Covering a surface rich in carboxylates is a difficult chemical task, because each acid that gives up its water needs a new polar partner, while the nonpolar groups between the acids need a close fit. The site considered here, on shikimate kinase from Campylobacterales, presents this mixture across helices, strands and loops. The binder is an antibody Fv with a heavy chain (HC) and a light chain (LC), each numbered sequentially. All structures and binding outcomes are computational predictions, and none has been measured.

Target sequence: MVVYDNVVLIGFMGSGKTSVGKVLARHLCKTFVDVDTVIEKEQNCSVSEIFADKGEEYFRSLEQKCINELTQNKGQVIATGGGLPIYSEISKKSLIIYIDADFDVILGRLPAKERAKRPLLHDESRAKGLFKERIGRYEELANFRVDANQSIPTFIHVALDYVLDQRVL

Starting design: VH: EVKLVESGGGLVKPGGSLKLSCAASGFELRGFTMSWVRQTADKRLEWVASIPTRRHIRYSGSVKGRFTISRDIARNILYLQMSSLRSEDTAMYYCARRAKVYPYLDYWGQGTLVTVSA VL: DVVVTQTPLSLPVSLGDQASISCRSSQSLLRSNGRTFLEWYLQKPGQSPKLLIYKASNLASGVPDRFSGSGSGTDFTLKISRVEAEDLGVYYCFQSTHYPYTFGGGTKLEIK

The predicted pose of the binder on its target:
């Protein structure tokens, strides 16, 4: 019998991991956690400031430490940044759900104001290249892939039904 | 080792009903999307139905409204309830497992034969 | 529905020959994310189908490297560099990019 400690959401930036995670956590009566938010609170600065001040390698070490510490607990829905699954190991006791939205669907769902907050999306060709580089790793890690090209209510209900079929503490 | 064993096939008259079973071992059904695929006497293959969860089920147009895919997670058994059977439903019915994140079918059972004839 | 057409329907060969099987889709199987879900299956006599190739060109586990897959968009090819007796049977391509998922009509690889 496979039993999971936590639900962990992975996927590209703007795929809706945080919004989906909050809804899932509410329906499952579980704690919602966002890794980037935990890091920012612990470091008392933004992810961008950490990159600028101490570099990417340092930030990735914080990500690994954070996901290790979070997965010592149970009963959580954990949203990850798009890079975490690329550079960090996630506990095998995690039910990993890949929120799989096509690049152009991600762009179409983000209002102009939200796209402005994500400088990488200003260079769409570069962002699409990064998207293509990463999807293979997300596919490799996932226990389940949710087709997030469907309507938002529909694909959230698919993810919820899948989690309810599993044994998650 | 992954194993799928279909049963419940047989001879049935047009308009009749039949329930197929697929016993799975070596993995838990709850972790995978399961499918039925059928093969007619001319060797053509047709995807019939898939079940990713208890809901969000998909059917081919040829069987929608007449067939129901379901599963018993506790017993690790996949089902296909067939109703309003027609002669064109005559086929070998395979149970197949979808890969975790890709839509291809990585393991197939040996099949169970359904014959619909007056 | 997406129609998938295989050619030839029958492919007689001698052992050791190279074999090539074509699969043509009525719609592009290339998604905007660069992924293509086109599979090849082999059904040997008396057996159920078994996966050979996924995502057009990736060999499934345990499949000999004499098999290769290529193509994108609408045109796909399966090649066997040196046919062996164990390779005989019916080959199917399968598109799993668009619902409803559809199979090609099959290509029987057989001895001359």
């Amino acid at each position: 019998m496979v039993v999971y400690d936590n639900v962990v959401l992975i996927g590209f930036m703007g795929s809706g991991k945080t919004s989906v995670g909050k809804v899932l956590a509410r329906h499952l009566c579980k704690t919602f956690v966002d890794v980037d938010t935990v890091i920012e609170k612990e470091q008392n600065c933004s992810v961008s400031e950490i990159f600028a001040d101490k570099g990417e390698e340092y930030f990735r070490s914080l990500e690994q430490k954070c996901i290790n510490e979070l997965t010592q607990n149970k009963g959580q829905v954990i949203a990850t940044g798009g890079g975490l699954p690329i550079y960090s190991e996630i506990s095998k006791k995690s039910l990993i759900i890949y929120i799989d939205a096509d690049f152009d669907v991600i762009l179409g769902r983000l209002p102009a104001k939200e796209r402005a907050k994500r400088p990488l999306l200003h260079d769409e060709s570069r962002a699409k290249g990064l998207f293509k580089e990463r999807i293979g790793r997300y596919e490799e890690l996932a226990n389940f892939r949710v087709d997030a090209n469907q309507s938002i209510p529909t694909f959230i209900h698919v993810a919820l039904d899948y989690v309810l079929d599993q044994r998650v503490l | 080792e992954v194993k799928l064993v279909e049963s419940g096939g047989g001879l049935v008259k047009p308009g009749g009903s039949l329930k197929l079973s697929c016993a799975a071992s070596g993995f838990e059904l709850r972790g995978f999307t399961m499918s039925w695929v059928r093969q007619t006497a001319d060797k053509r293959l047709e995807w019939v139905a898939s079940i990713p969860t208890r809901r969000h089920i998909r059917y081919s147009g040829s069987v929608k409204g007449r067939f129901t895919i379901s599963r018993d997670i506790a017993r690790n058994i996949l089902y296909l309830q067939m109703s309003s059977l027609r002669s064109e439903d005559t086929a070998m019915y395979y149970c197949a497992r979808r890969a975790k994140v890709y839509p291809y079918l990585d393991y197939w059972g040996q099949g169970t034969l359904v014959t619909v004839s007056a | 529905d997406v129609v998938v057409t295989q050619t030839p329907l029958s492919l007689p060969v001698s052992l050791g020959d190279q074999a090539s099987i074509s699969c043509r889709s009525s719609q592009s199987l290339l998604r905007s994310n660069g992924r293509t879900f086109l599979e090849w299956y082999l059904q040997k006599p008396g057996q159920s189908p078994k996966l050979l190739i996924y995502k057009a060109s990736n060999l499934a586990s345990g499949v000999p490297d004499r098999f290769s897959g290529s193509g994108s968009g609408t045109d796909f090819t399966l090649k066997i560099s040196r046919v062996e007796a164990e390779d005989l049977g019916v080959y199917y391509c399968f598109q799993s990019t668009h619902y409803p998922y559809t199979f090609g009509g099959g290509t029987k690889l057989e001895i001359k």

In the starting model, HC CDR-H1 and CDR-H2 lie along the target stretch from V158 to R167, and framework residue HC R71 forms a salt bridge with target D165. CDR-H3 and the LC meet a second patch around target E139. Each trial mutates the best design so far and is compared with it.

Trial 1 makes HC R54P in CDR-H2, where the arginine only grazes target D165. Predicted binding is greatly improved, and the mutation is carried forward. The proline rests against D165, while HC T53 and the backbone of HC R55 gain hydrogen bonds to target D161. LC R35 loses some contact with target E139. Proline restricts backbone rotation, so it may hold the loop in a shape that presents its neighbors to D161.

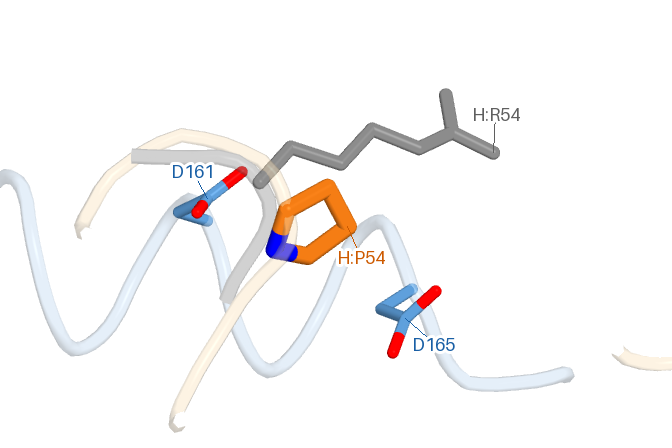
HC R54P near target D161 and D165, with the old side chain in gray, the new one in orange and target residues in blue. Here and below, any dashes link polar atoms that lie close in one sampled model; the text counts only contacts that most of the models share.

Trial 2 tests LC S32N in CDR-L1, replacing a serine that hydrogen-bonds to target D102. Computed binding goes down, so the serine stays. The asparagine loses the bond and makes only marginal contact with D102. Although an amide can also donate hydrogen bonds, its longer reach probably suits this spacing less well than a hydroxyl.

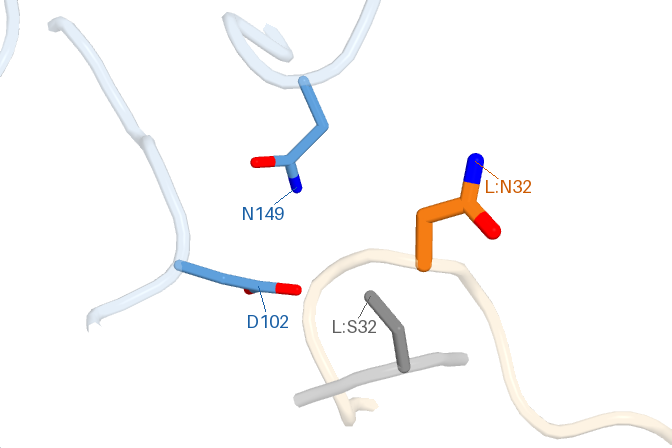
LC S32N near target D102 and N149, with the old binder overlaid on the new pose.

Trial 3 moves one position along with LC N33S, where the asparagine lies against target D102 and F131. Predicted binding is improved, making this the best design so far. The serine keeps the F131 contact but leaves D102, which now touches LC R31 and forms a salt bridge with LC R35. The smaller side chain may give the arginines access to this acid, apparently outweighing the loss of the hydrogen bond from LC S32.

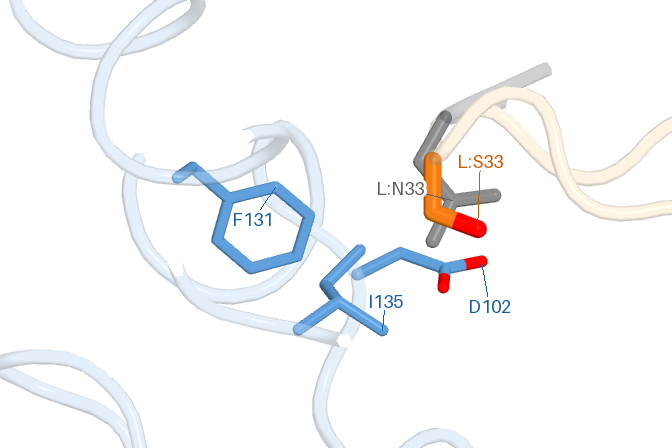
LC N33S with target D102, F131 and I135.

In trial 4, HC T53S removes a methyl group from a CDR-H2 residue that hydrogen-bonds to target D161 and sits against both D161 and Y162. Predicted binding is reduced, and threonine is retained. Serine preserves the interactions with D161 but no longer reaches Y162. Elsewhere, LC S32 regains its bond to target D102 as LC R31 loses contact. Threonine seems to do two jobs, offering a hydroxyl to the acid and a methyl to the aromatic ring.

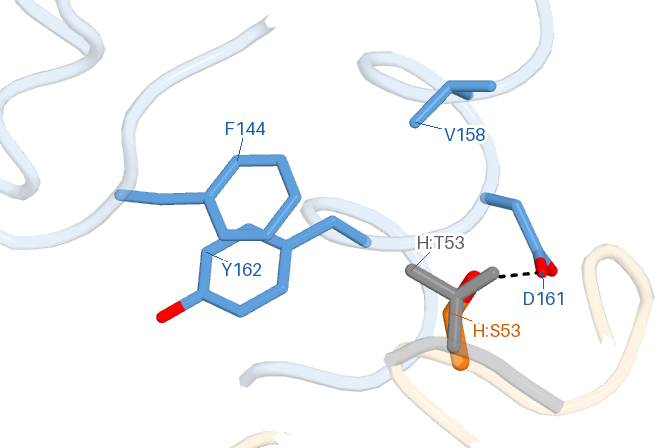
HC T53S among target F144, V158, D161 and Y162.

Trial 5 combines HC R30N/H56Y. In CDR-H1, R30 hydrogen-bonds to the backbone of target D165, bonds through its own backbone to target Q166 and lies against that residue, but it also brings a positive charge close to target R167. In CDR-H2, H56 touches target H157, V158 and D161 and hydrogen-bonds to D161. Computed binding goes up, and both mutations are kept.

HC N30 preserves the hydrogen bonds, with less Q166 contact and without the like-charge pairing. HC Y56 covers the same residues as the histidine but gives up the bond to D161. New contacts join HC E28 to target M1 and HC T53 to target F144, and LC S32 again replaces LC R31 at target D102. Relief of repulsion and a larger aromatic surface are both plausible causes, but their contributions cannot be separated.

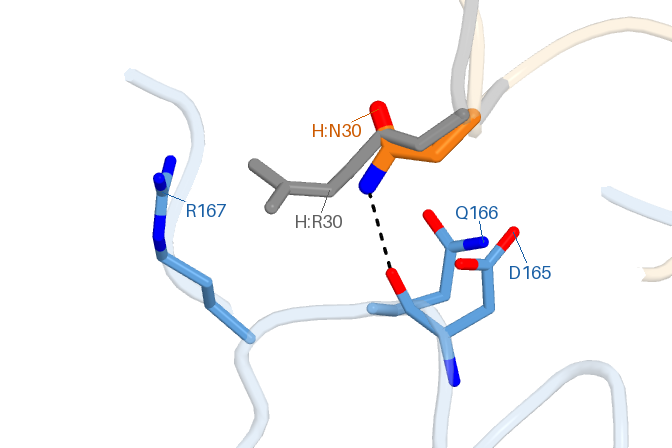
HC R30N beside target D165, Q166 and R167.

Trial 6 introduces HC T53H/K100T. The threonine at 53 is seated against target F144, D161 and Y162 and bonded to D161, whereas the lysine in CDR-H3 merely brushes target A142 and N143. Predicted binding is sharply reduced, and neither mutation is kept. The pose shifts, leaving HC H53 against target H157 instead. HC T100 touches target F144 and bonds to the backbones of target N143 and R145, but HC E28 loses target M1 and V2 and approaches the like-charged D165. The imidazole may be too bulky for the threonine's place, although either mutation could drive the movement.

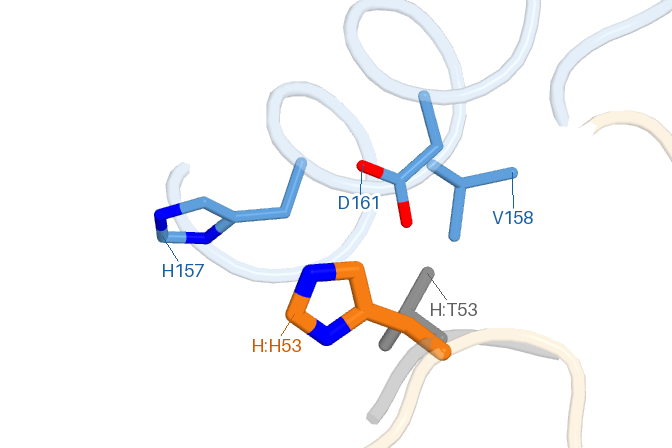
HC T53H near target H157, V158 and D161, with the old binder overlaid on the new pose.

Trial 7 pairs HC N30S/K100Y, replacing the asparagine that bonds to target D165 and Q166 and the lysine at the edge of target A142 and N143. Computed binding goes down steeply, so the pair is discarded. HC S30 keeps the backbone bond to Q166 but loses the bond to D165, perhaps because serine is too short. HC Y100 finds no lasting partner, and HC T53 loses target F144. Trials 6 and 7 both remove the lysine, so it may matter more than its light contact suggests, but neither isolates it.

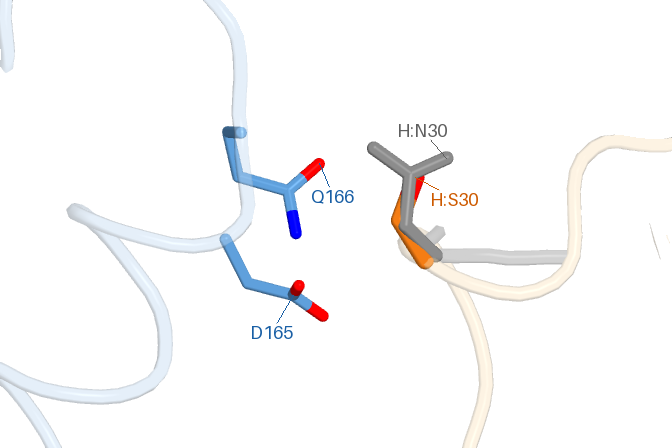
HC N30S beside target D165 and Q166.

Trial 8 makes HC Y104W at a CDR-H3 position with no persistent target contact. Predicted binding is improved, and the tryptophan joins the best design so far. It makes no lasting contact either, and hydrogen bonds disappear between the HC V101 backbone and target R145 and between HC Y102 and target E139. The contacts do not explain the gain, although the larger ring might support the loop from within the antibody.

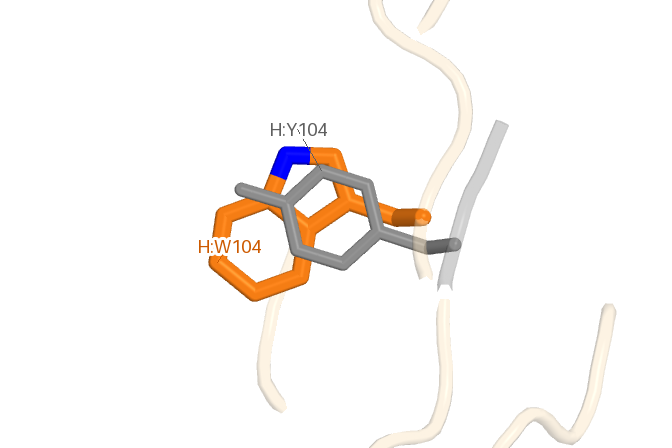
HC Y104W, with no target residue close enough to be drawn.

Trial 9 returns to CDR-H2 with HC P54T, replacing the proline that rests against target D165. The result is a large reduction in predicted binding, and proline stays. The variant cannot be placed reliably on the target, so its contacts cannot be interpreted. A loss of backbone restraint would be consistent with trial 1.

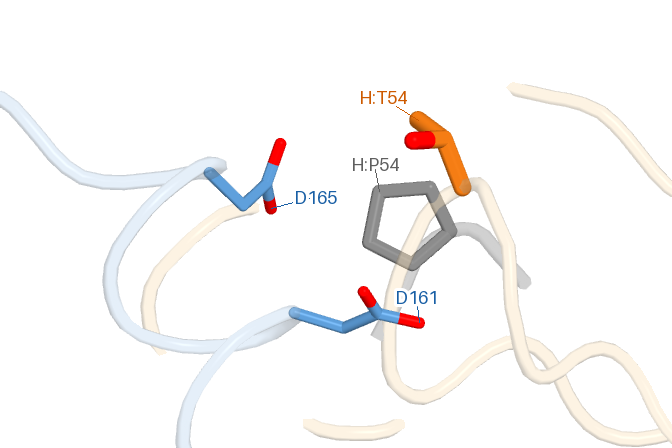
HC P54T with target D161 and D165.

In trial 10, HC Y102Q replaces a CDR-H3 ring that lies against target E139. Predicted binding is essentially unchanged, and the tyrosine is retained. Glutamine hydrogen-bonds to E139, and HC V101 gains contact with target N143. A polar bond and an aromatic contact appear to be of similar value here.

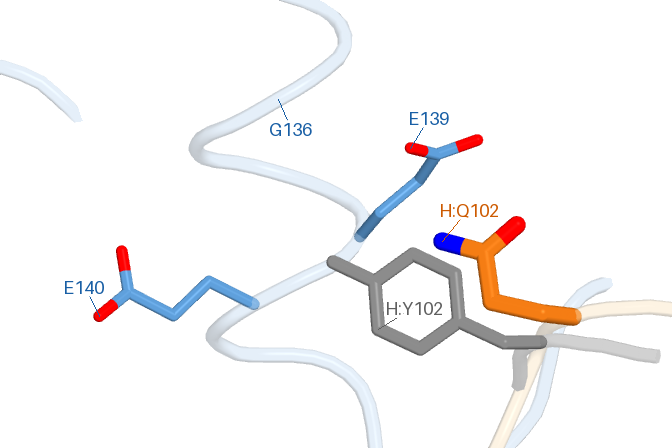
HC Y102Q near target G136, E139 and E140.

Trial 11 tests HC P54H, again exchanging the proline next to target D165. Computed binding goes down by a wide margin, and the mutation is dropped. This happens even though the histidine hydrogen-bonds to D165. Arginine, threonine and histidine all fare much worse than proline, suggesting that loop shape or compact fit matters more here than a polar partner for the acid.

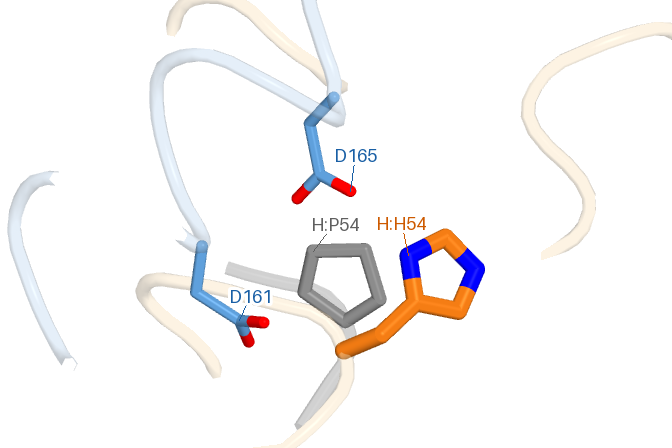
HC P54H with target D161 and D165.

Trial 12 combines HC P54T/LC F37Y, changing the proline against target D165 and a CDR-L1 phenylalanine that just reaches target E139. Predicted binding is strongly reduced, and neither change is adopted. The binder's placement is again too uncertain to assign contacts. HC P54T had this effect alone, so it is sufficient to account for the loss.

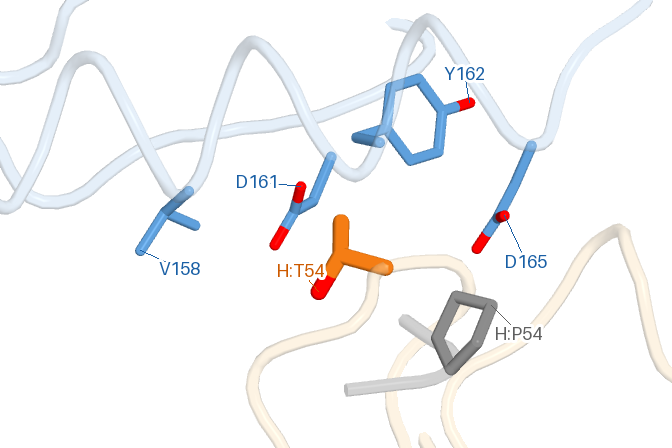
HC P54T with target V158, D161, Y162 and D165.

Trial 13 makes LC F37Y by itself, adding a hydroxyl to the ring at the fringe of target E139. Predicted binding stays about level, so phenylalanine remains. The tyrosine hydrogen-bonds to E139, while LC R35 gains a bond to target Y98 and loses its salt bridge with target D102. These changes may roughly cancel.

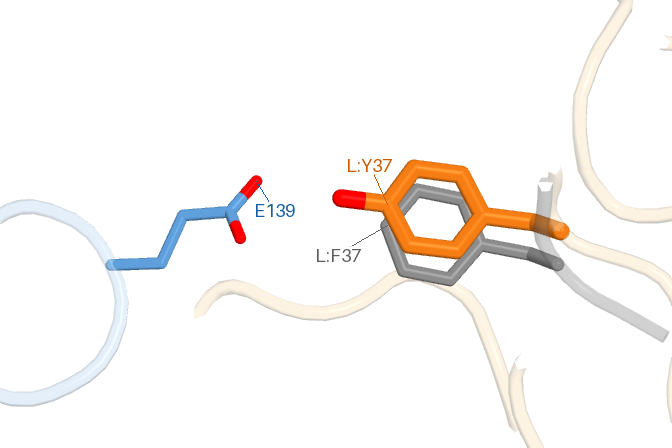
LC F37Y beside target E139.

Trial 14 makes HC I57M at a CDR-H2 position that has no regular contact with the target. There is no appreciable change in computed binding, and isoleucine is kept. Methionine also stays clear of the target, which probably explains why this hydrophobic exchange matters little.

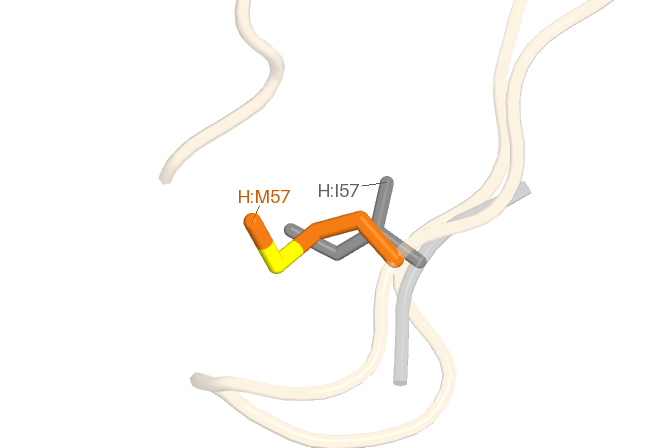
HC I57M, with no target residue near enough to be shown.

The best design overall is that of trial 8, carrying HC R30N/R54P/H56Y/Y104W and LC N33S. Its predicted binding is greatly improved over the start, and its interface is modelled with confidence.

Final design: VH: EVKLVESGGGLVKPGGSLKLSCAASGFELNGFTMSWVRQTADKRLEWVASIPTPRYIRYSGSVKGRFTISRDIARNILYLQMSSLRSEDTAMYYCARRAKVYPWLDYWGQGTLVTVSA VL: DVVVTQTPLSLPVSLGDQASISCRSSQSLLRSSGRTFLEWYLQKPGQSPKLLIYKASNLASGVPDRFSGSGSGTDFTLKISRVEAEDLGVYYCFQSTHYPYTFGGGTKLEIK

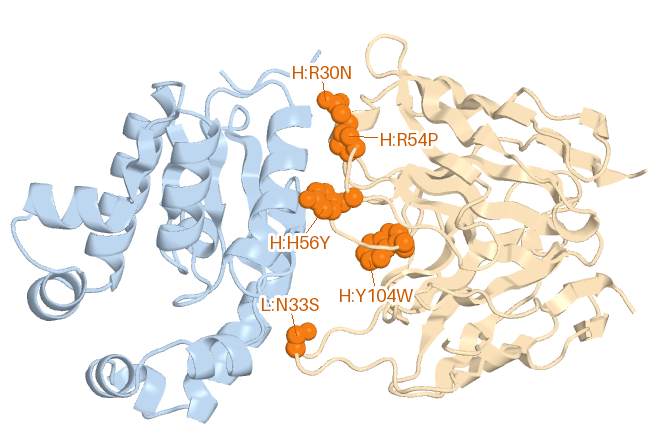
The final complex, with the target in pale blue, the binder in pale orange and side chains that differ from the start as orange spheres.

The predictions favor a closely fitted CDR-H2 against target D161 and D165. The clearest preference is for proline at HC 54, alongside threonine at HC 53, which bonds to D161 and touches target F144 and Y162. Tyrosine at HC 56, covering target H157 and V158, and neutral asparagine at HC 30, bonding to D165 and Q166, are favored as a pair. HC R71 with D165 and HC E28 with target M1 and V2 complete this side of the model, though neither was varied.

At the other patch, the predictions favor small serines at LC 32 and 33, with LC R35 pairing with target D100, D102 and E139. HC V101 lies across target E139, A142, F144 and R145, and tryptophan is preferred at HC 104 without touching the target. The models argue against replacing HC P54, shrinking HC T53 or lengthening LC S32 to asparagine, and they suggest caution with bulk at HC 53, replacement of HC K100 and positive charge near target R167. An extra hydrogen bond to an acid is not enough in itself, since those added at E139 and D165 bring no predicted gain.